The target is the bacterial Peptidase M15A C-terminal domain-containing protein.

Target sequence: MAEKSTRLNDLPVAEHFRLREFECPCCHCVRLCPLLVELLEAVRAQWGKPVVISSGYRCPSHNKRVKGAARSLHLEGRAADVLVPFNEQPAVEVFARRAGFTQVIPYGRRNFMHLGIA

Starting binder sequence: GLEFFVKSIEKRLEELEKEGVEGAKEKLEKFKKFSSHEKFKKNLIISNQKDKIKEKDGKPYVPLFLSFSDKGKYYPFELFNYISKEVAKEYLQ

Predicted complex (target, then binder):
């Protein structure tokens, strides 16, 4: 097993994002709507901090395992969970809606937010 | 955003053309048409099939699939993401 040398999804999809940041952790497959990345760049620009993706694409089996909704935007590459400290979530919510995200869900003290495009 | 991605793909295809990979020039021209479509920016989906390593002109690659739909018509494009034989061996093991 030599997955530590794997470069399958190591392709820039924006100035600050590579495709592999959005891959499913269980299968390393990816499905991505590049508009998602464009909006994440806009959030990054307003927030002034790196946007770290904790969950991007989820394959069907992974989505079921984490009890995701049957029609989760993560299944279609149209959502990302991003790390945002609790105290910054109100500001990032404003930046995300201004950027064009239609699903913006803060998770409080779990220190992440769901950002999606319906 | 998509401008950065489009330029990255064009650069990759231009490098393959300079390396003499057969069909690279035609692939680049096709990509320019594909990426200039009005619905490209709005509807593009990028995906892969990790478990399918293919070979062209003796070089292994992993397909990267780009697609969008417009008025029910499906517009596909396959990019040849060439990898070294060393990396290809790692995916198979």
């Amino acid at each position: 097993m030599a997955e530590k040398s794997t470069r399958l999804n190591d392709l820039p999809v924006a100035e600050h994002f590579r495709l592999r940041e959005f891959e499913c952790p269980c299968c390393h497959c990816v499905r991505l709507c590049p508009l998602l990345v464009e909006l994440l760049e806009a959030v990054r620009a307003q927030w002034g901090k790196p946007v770290v993706i904790s969950s991007g694409y989820r394959c069907p089996s992974h989505n079921k395992r984490v009890k995701g909704a049957a029609r989760s935007l993560h299944l279609e590459g149209r959502a990302a969970d991003v790390l945002v400290p609790f105290n910054e979530q109100p500001a990032v919510e404003v930046f995300a809606r201004r950027a064009g995200f239609t699903q913006v869900i803060p998770y409080g003290r779990r220190n992440f937010m769901h950002l999606g495009i319906a | 955003g998509l401008e950065f991605f489009v330029k990255s793909i064009e650069k990759r295809l231009e490098e393959l053309e300079k390396e003499g990979v057969e069909g690279a020039k035609e692939k680049l021209e096709k990509f320019k048409k594909f990426s200039s479509h009005e619905k490209f920016k709005k509807n593009l989906i990028i995906s892969n099939q990790k478990d399918k390593i293919k070979e062209k002109d003796g070089k292994p690659y992993v397909p990267l699939f780009l697609s969008f739909s417009d008025k029910g018509k499906y517009y596909p494009f396959e990019l040849f993401n060439y990898i070294s034989k060393e990396v290809a061996k790692e995916y198979l093991q």

All structures and binding effects described here are computed, not measured.

## Design 1: N48T and Y82F

Binder loop residue N48 hydrogen-bonds to target N9 and the backbone of target V30, while strand residue Y82 makes no lasting contact. The N48T/Y82F variant, modelled in complex with the target, is seemingly a stronger binder than the starting design.

T48 gives up N9 but keeps the backbone bonds and packs against V30, and F82 stays off the interface. Threonine's methyl group may suit the nonpolar valine, though either substitution could be responsible. Both carry forward as the running best.

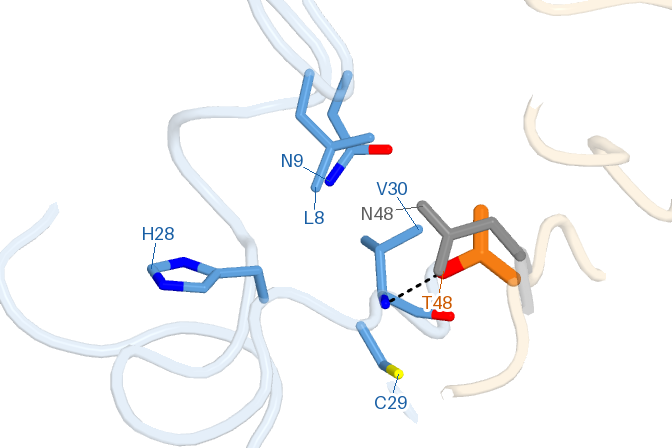
N48T, with the old side chain gray, the new one orange, and target L8, N9, H28, C29 and V30 blue. Throughout, dashed lines are the polar contacts of just the one model drawn; the text goes by what most predictions agree on, which may be fewer bonds.

## Design 2: S8L and E19Q

In the binder's first helix, S8 grazes target P12 and E19 has no steady partner. For the S8L/E19Q variant, predicted affinity rises relative to the running best.

The new leucine rests against P12, plausibly covering the proline ring better than a small, polar serine can. Q19 makes no contact. Among other changes, binder V87 gains target T6 and R7, while binder I9 loses target L11. Both substitutions are kept.

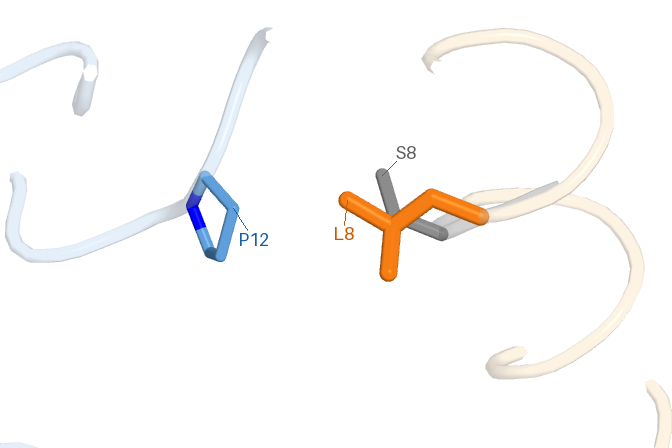
S8L beside target P12.

## Design 3: L44F and Y91W

Binder L44, in a loop, lies against target P34, and Y91, in the last helix, against target L8. Following L44F and Y91W, the binder is predicted to bind much less tightly.

F44 keeps P34, and W91 adds target C27 and H28, but binder L2 loses P34. The larger rings may disturb neighboring packing even as they reach farther. Neither is kept.

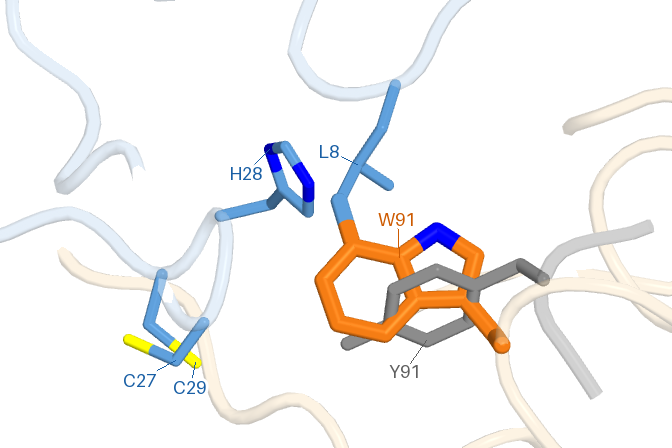
Y91W with target L8, C27, H28 and C29.

## Design 4: K59R and Y91I

Binder strand residue K59 has no stable target contact, whereas Y91 meets target L8. The modelled K59R/Y91I variant appears to be a weaker binder than the running best.

R59 only brushes target E3. I91 still meets target L8, but contacts elsewhere with target T6, C29 and the L8 backbone disappear. A branched side chain may be a poor replacement for the flat ring. The running best stands.

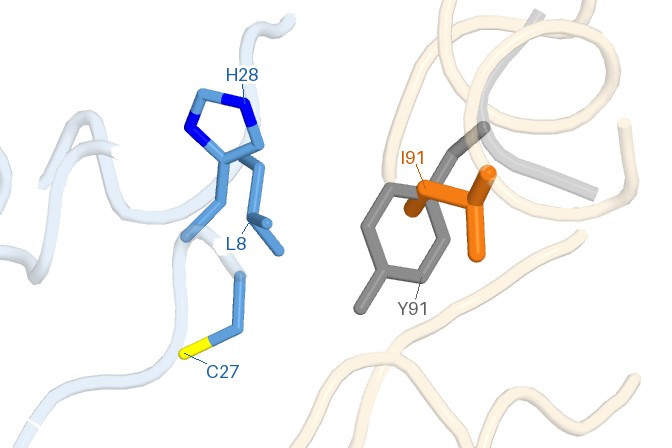
Y91I with target L8, C27 and H28.

## Design 5: L64A and I83V

Binder strand residue L64 lightly touches target L11 and L19, and loop residue I83 packs against target L8. For the L64A/I83V variant, computed affinity falls sharply.

A64 just reaches L11, and V83 only skims target R7 and L8. Shortening both side chains probably loosens the packing around these target leucines, despite some contacts gained elsewhere. Both substitutions are dropped.

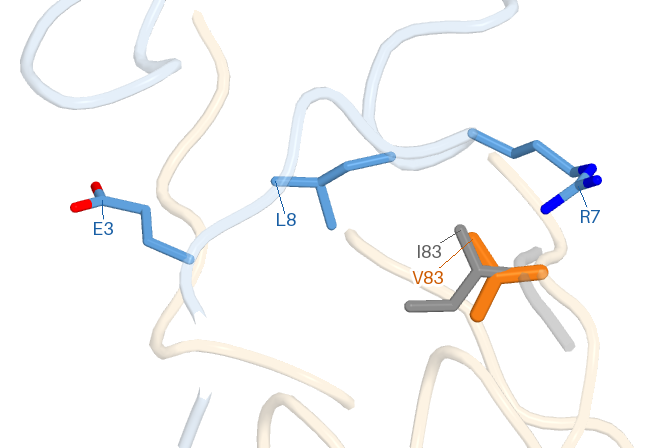
I83V with target E3, R7 and L8.

## Design 6: F4M and V87E

F4, in the binder's first helix, covers target A14 and E15, while V87, in its last, covers target T6 and R7. Following F4M and V87E, the binder is expected to hold the target far less tightly.

M4 retains only E15. E87 contacts target R7 and L8 and hydrogen-bonds to the L8 backbone, while binder N81 loses its bond there. Removing the ring or partly burying a charge could explain the decline. Neither substitution carries forward.

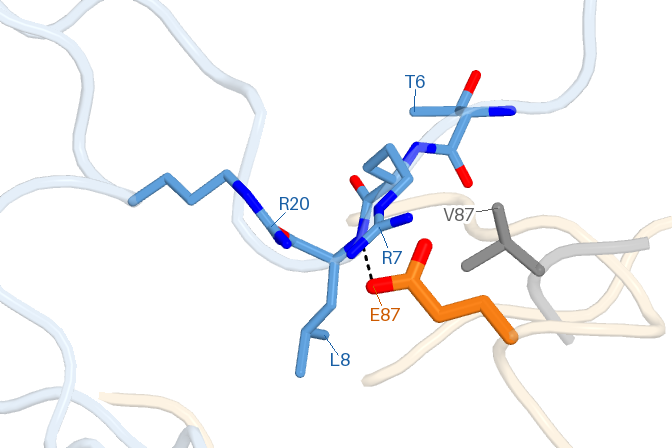
V87E with target T6, R7, L8 and R20.

## Design 7: F4K and S84D

Binder F4 sits against target A14 and E15, and loop residue S84 against target E3. In the modelled complex, the F4K/S84D variant is seemingly a weaker binder.

K4 merely grazes target E38, and D84 target S5. Charged side chains tend to favor water, which may be why neither replaces the lost packing. The running best is unchanged.

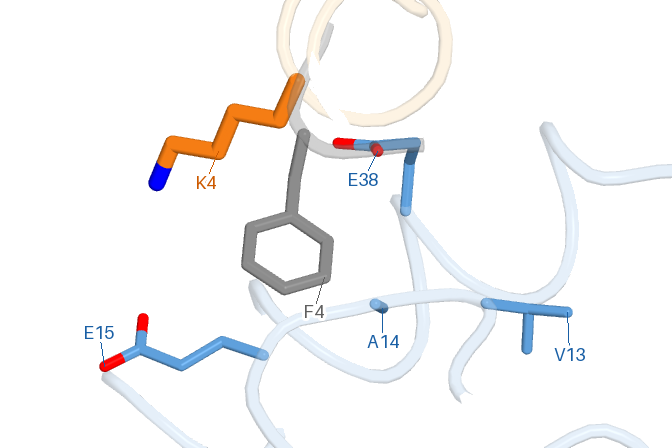
F4K with target V13, A14, E15 and E38.

## Design 8: K41S and K59G

Binder helix residue K41 has a glancing contact with target E38, and K59 has no steady partner. For the K41S/K59G variant, predicted affinity drops far below that of the running best.

Neither new residue engages the target, and other positions even gain contacts, so the interface does not explain the result. Glycine might destabilize the binder's strand. Both substitutions are discarded.

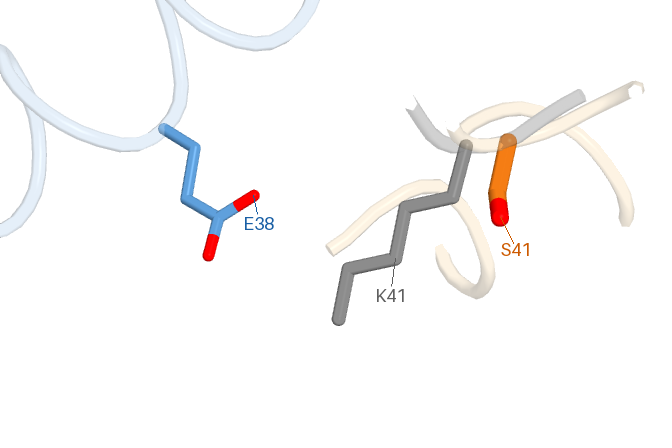
K41S with target E38.

## Design 9: I46E, S47I and T48D

In the binder's first strand and the adjoining loop, I46 packs against target P34 and pairs its backbone with target L32, S47 brushes target V30 and R31, and T48 bonds to and packs against V30. Following I46E, S47I and T48D, binding is predicted to be much weaker.

The binder shifts on the target. I47 takes over the L32 pairing and P34 contact, while E46 and D48 form salt bridges with R31. The strand apparently slips by a residue to keep a nonpolar side chain facing P34, and the salt bridges do not seem to compensate. None of these substitutions is kept.

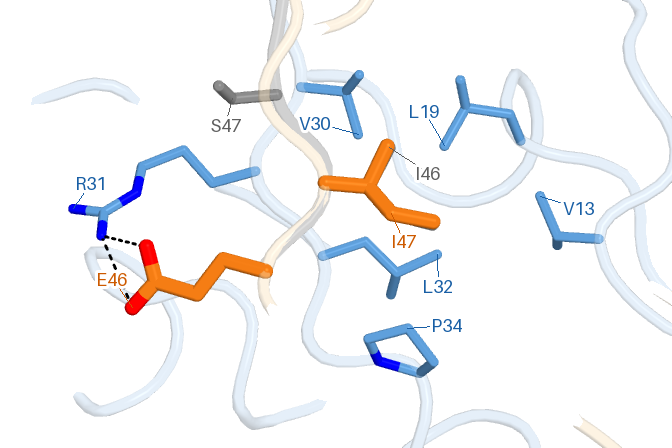
I46E and S47I with target V13, L19, V30, R31, L32 and P34.

## Design 10: F4W and L44R

Binder F4 contacts target A14 and E15, and binder L44 contacts target P34. Modelled with the target, the F4W/L44R variant looks like a much weaker binder.

W4 trades E15 for target V13. R44 stays on P34, but binder L2 loses it. Tryptophan may be too bulky here, and proline offers arginine's charge no partner. The running best stands.

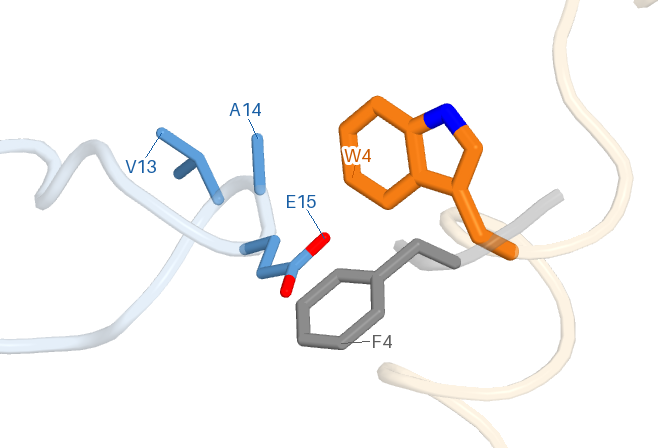
F4W with target V13, A14 and E15.

## Design 11: L8R, L64A and I83A

Binder L8 rests on target P12, L64 skims target L11 and L19, and I83 meets the target's own L8. For the L8R/L64A/I83A variant, computed affinity falls steeply.

The binder settles into a different position. R8 keeps P12, A64 now meets target L8, and A83 loses contact. As in design 5, trimming positions 64 and 83 may remove nonpolar support, though the arginine could also contribute. All are dropped.

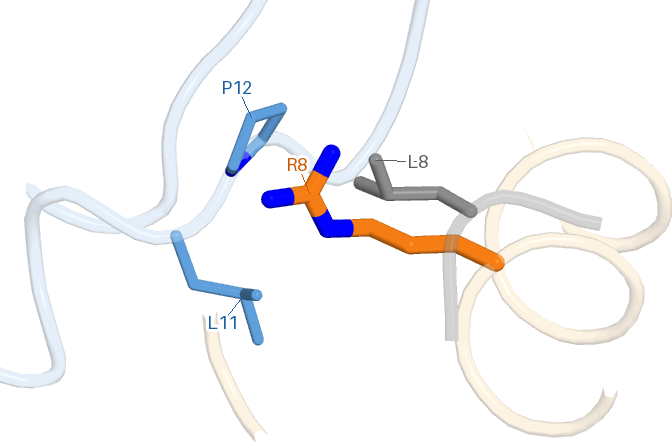
Binder L8R with target L11 and P12.

## Design 12: G1S, I9V and L44Y

The binder's terminal G1 grazes target V13 and E38, helix residue I9 has no steady contact, and L44 lies on target P34. Following G1S, I9V and L44Y, the binder is predicted to bind more tightly.

S1 and V9 make no lasting contact, and Y44 keeps P34. Binder I45, I46 and K50 gain packing against target L32, L19 and C27, respectively. Tyrosine often stacks well on proline and may help seat the neighboring strand, but its effect is not isolated. This design becomes the running best.

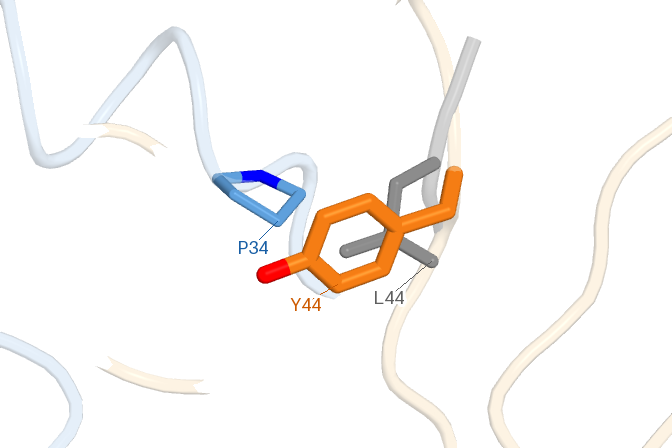
L44Y beside target P34.

## Design 13: Q49I, L64R and V87A

Binder loop residue Q49 brushes target C29, L64 lightly touches target L11 and L19, and V87 covers target T6 and R7. The modelled Q49I/L64R/V87A variant is seemingly a far weaker binder.

I49 remains peripheral, and A87 hardly reaches T6. R64 packs against L11 and L19 and hydrogen-bonds to target N9, but binder T48 loses packing and a hydrogen bond with target V30. A charge among leucines and a smaller residue 87 are both plausible costs. Nothing carries forward.

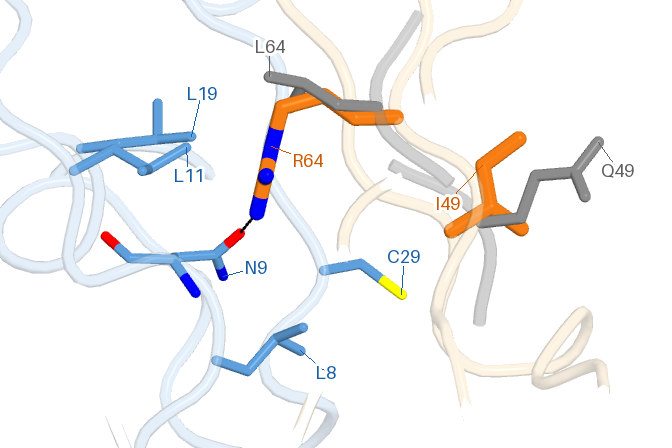
L64R and Q49I with target L8, N9, L11, L19 and C29.

## Design 14: F4Y and Y44D

Binder F4 now spans target P12 through E15, and Y44 covers target P34. For the F4Y/Y44D variant, predicted affinity falls a long way.

Y4 holds only A14 and E15. D44 still meets P34, but binder I45 loses target L32. The added hydroxyl may displace the ring, and aspartate is probably too polar for the proline surface. Neither is retained.

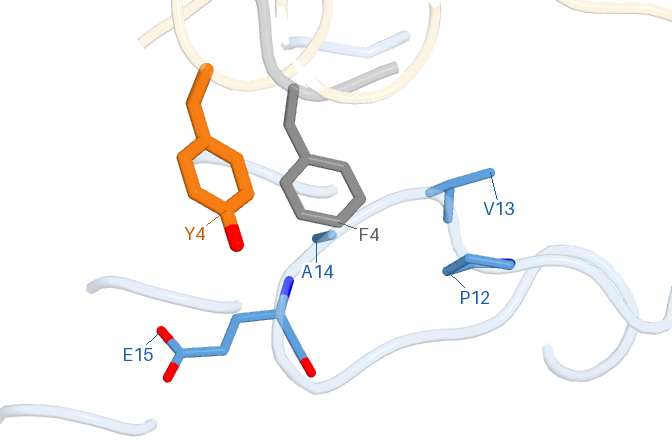
F4Y with target P12, V13, A14 and E15.

## Design 15: Y44W and S47E

Binder Y44 lies against target P34, and S47 against target R31. Following Y44W and S47E, the binder is expected to bind much less tightly.

W44 keeps P34 and E47 adds a salt bridge to R31, while binder I45 and N81 lose target L32 and L11, respectively. The larger ring may unsettle the strand, or the salt bridge may not repay the cost of shedding water. The running best is unchanged.

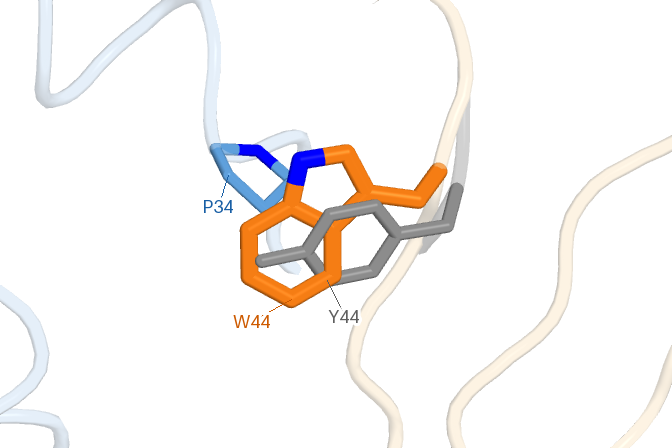
Y44W beside target P34.

## Design 16: Y44L, T48N and Y91F

Binder Y44 contacts target P34, T48 holds target V30, and Y91 meets target L8 and H28. The Y44L/T48N/Y91F variant, modelled in complex, appears to be a much weaker binder.

L44 and F91 keep the same partners. N48 regains target N9 but stops packing against V30, and contacts elsewhere with target L11, V13 and L32 vanish. Undoing earlier substitutions at 44 and 48 probably matters, although the hydroxyl of Y91 may too. None is kept.

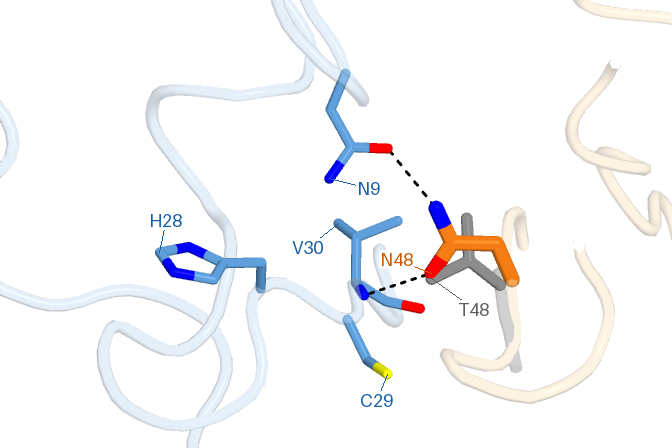
T48N with target N9, H28, C29 and V30.

## What the predictions favor

The overall best is design 12, which carries G1S, S8L, I9V, E19Q, L44Y, N48T and Y82F. It is predicted to bind far better than the starting design, with a confidently modelled interface.

Final binder sequence: SLEFFVKLVEKRLEELEKQGVEGAKEKLEKFKKFSSHEKFKKNYIISTQKDKIKEKDGKPYVPLFLSFSDKGKYYPFELFNFISKEVAKEYLQ

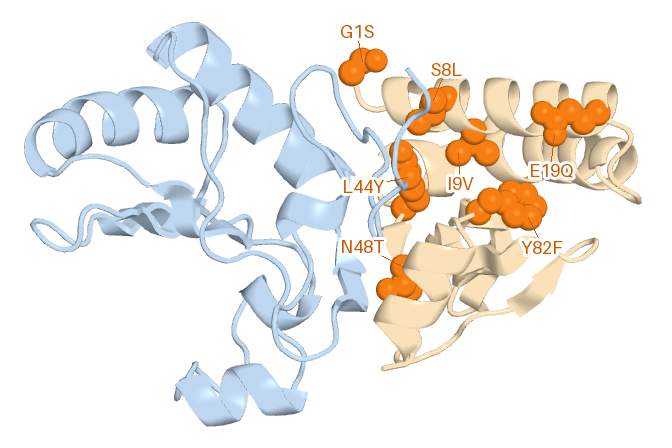
The final complex, with the target pale blue, the binder pale orange and side chains that differ from the start as orange spheres.

The predictions favor a binder strand laid along target V30 to P34, with backbone hydrogen bonds from binder I46 to target L32 and from binder T48 to target V30. The preferred side chains are tyrosine at 44 against the proline, nonpolar isoleucines at 45 and 46, a small serine at 47 and threonine at 48. Binder L2 and K50 flank this stretch, meeting target P34 and L35 at one end and C27 and C29 at the other.

Over target P12 to E15, the models favor phenylalanines at binder positions 4 and 5 and leucine at 8. Around target T6 to L11, they favor substantial aliphatic side chains at 64 and 83, valine at 87 and tyrosine at 91. Every design replacing F4 or Y91 is predicted to be weaker, though substitutions always come in groups, so each single preference is an inference.

The predictions argue against charges at nonpolar contacts, tryptophan at 4, 44 or 91, shrinking 64 and 83 together, and changes that shift the strand's pairing. Added contacts are no guarantee: even the designs with new salt bridges to target R31 are predicted to bind far worse.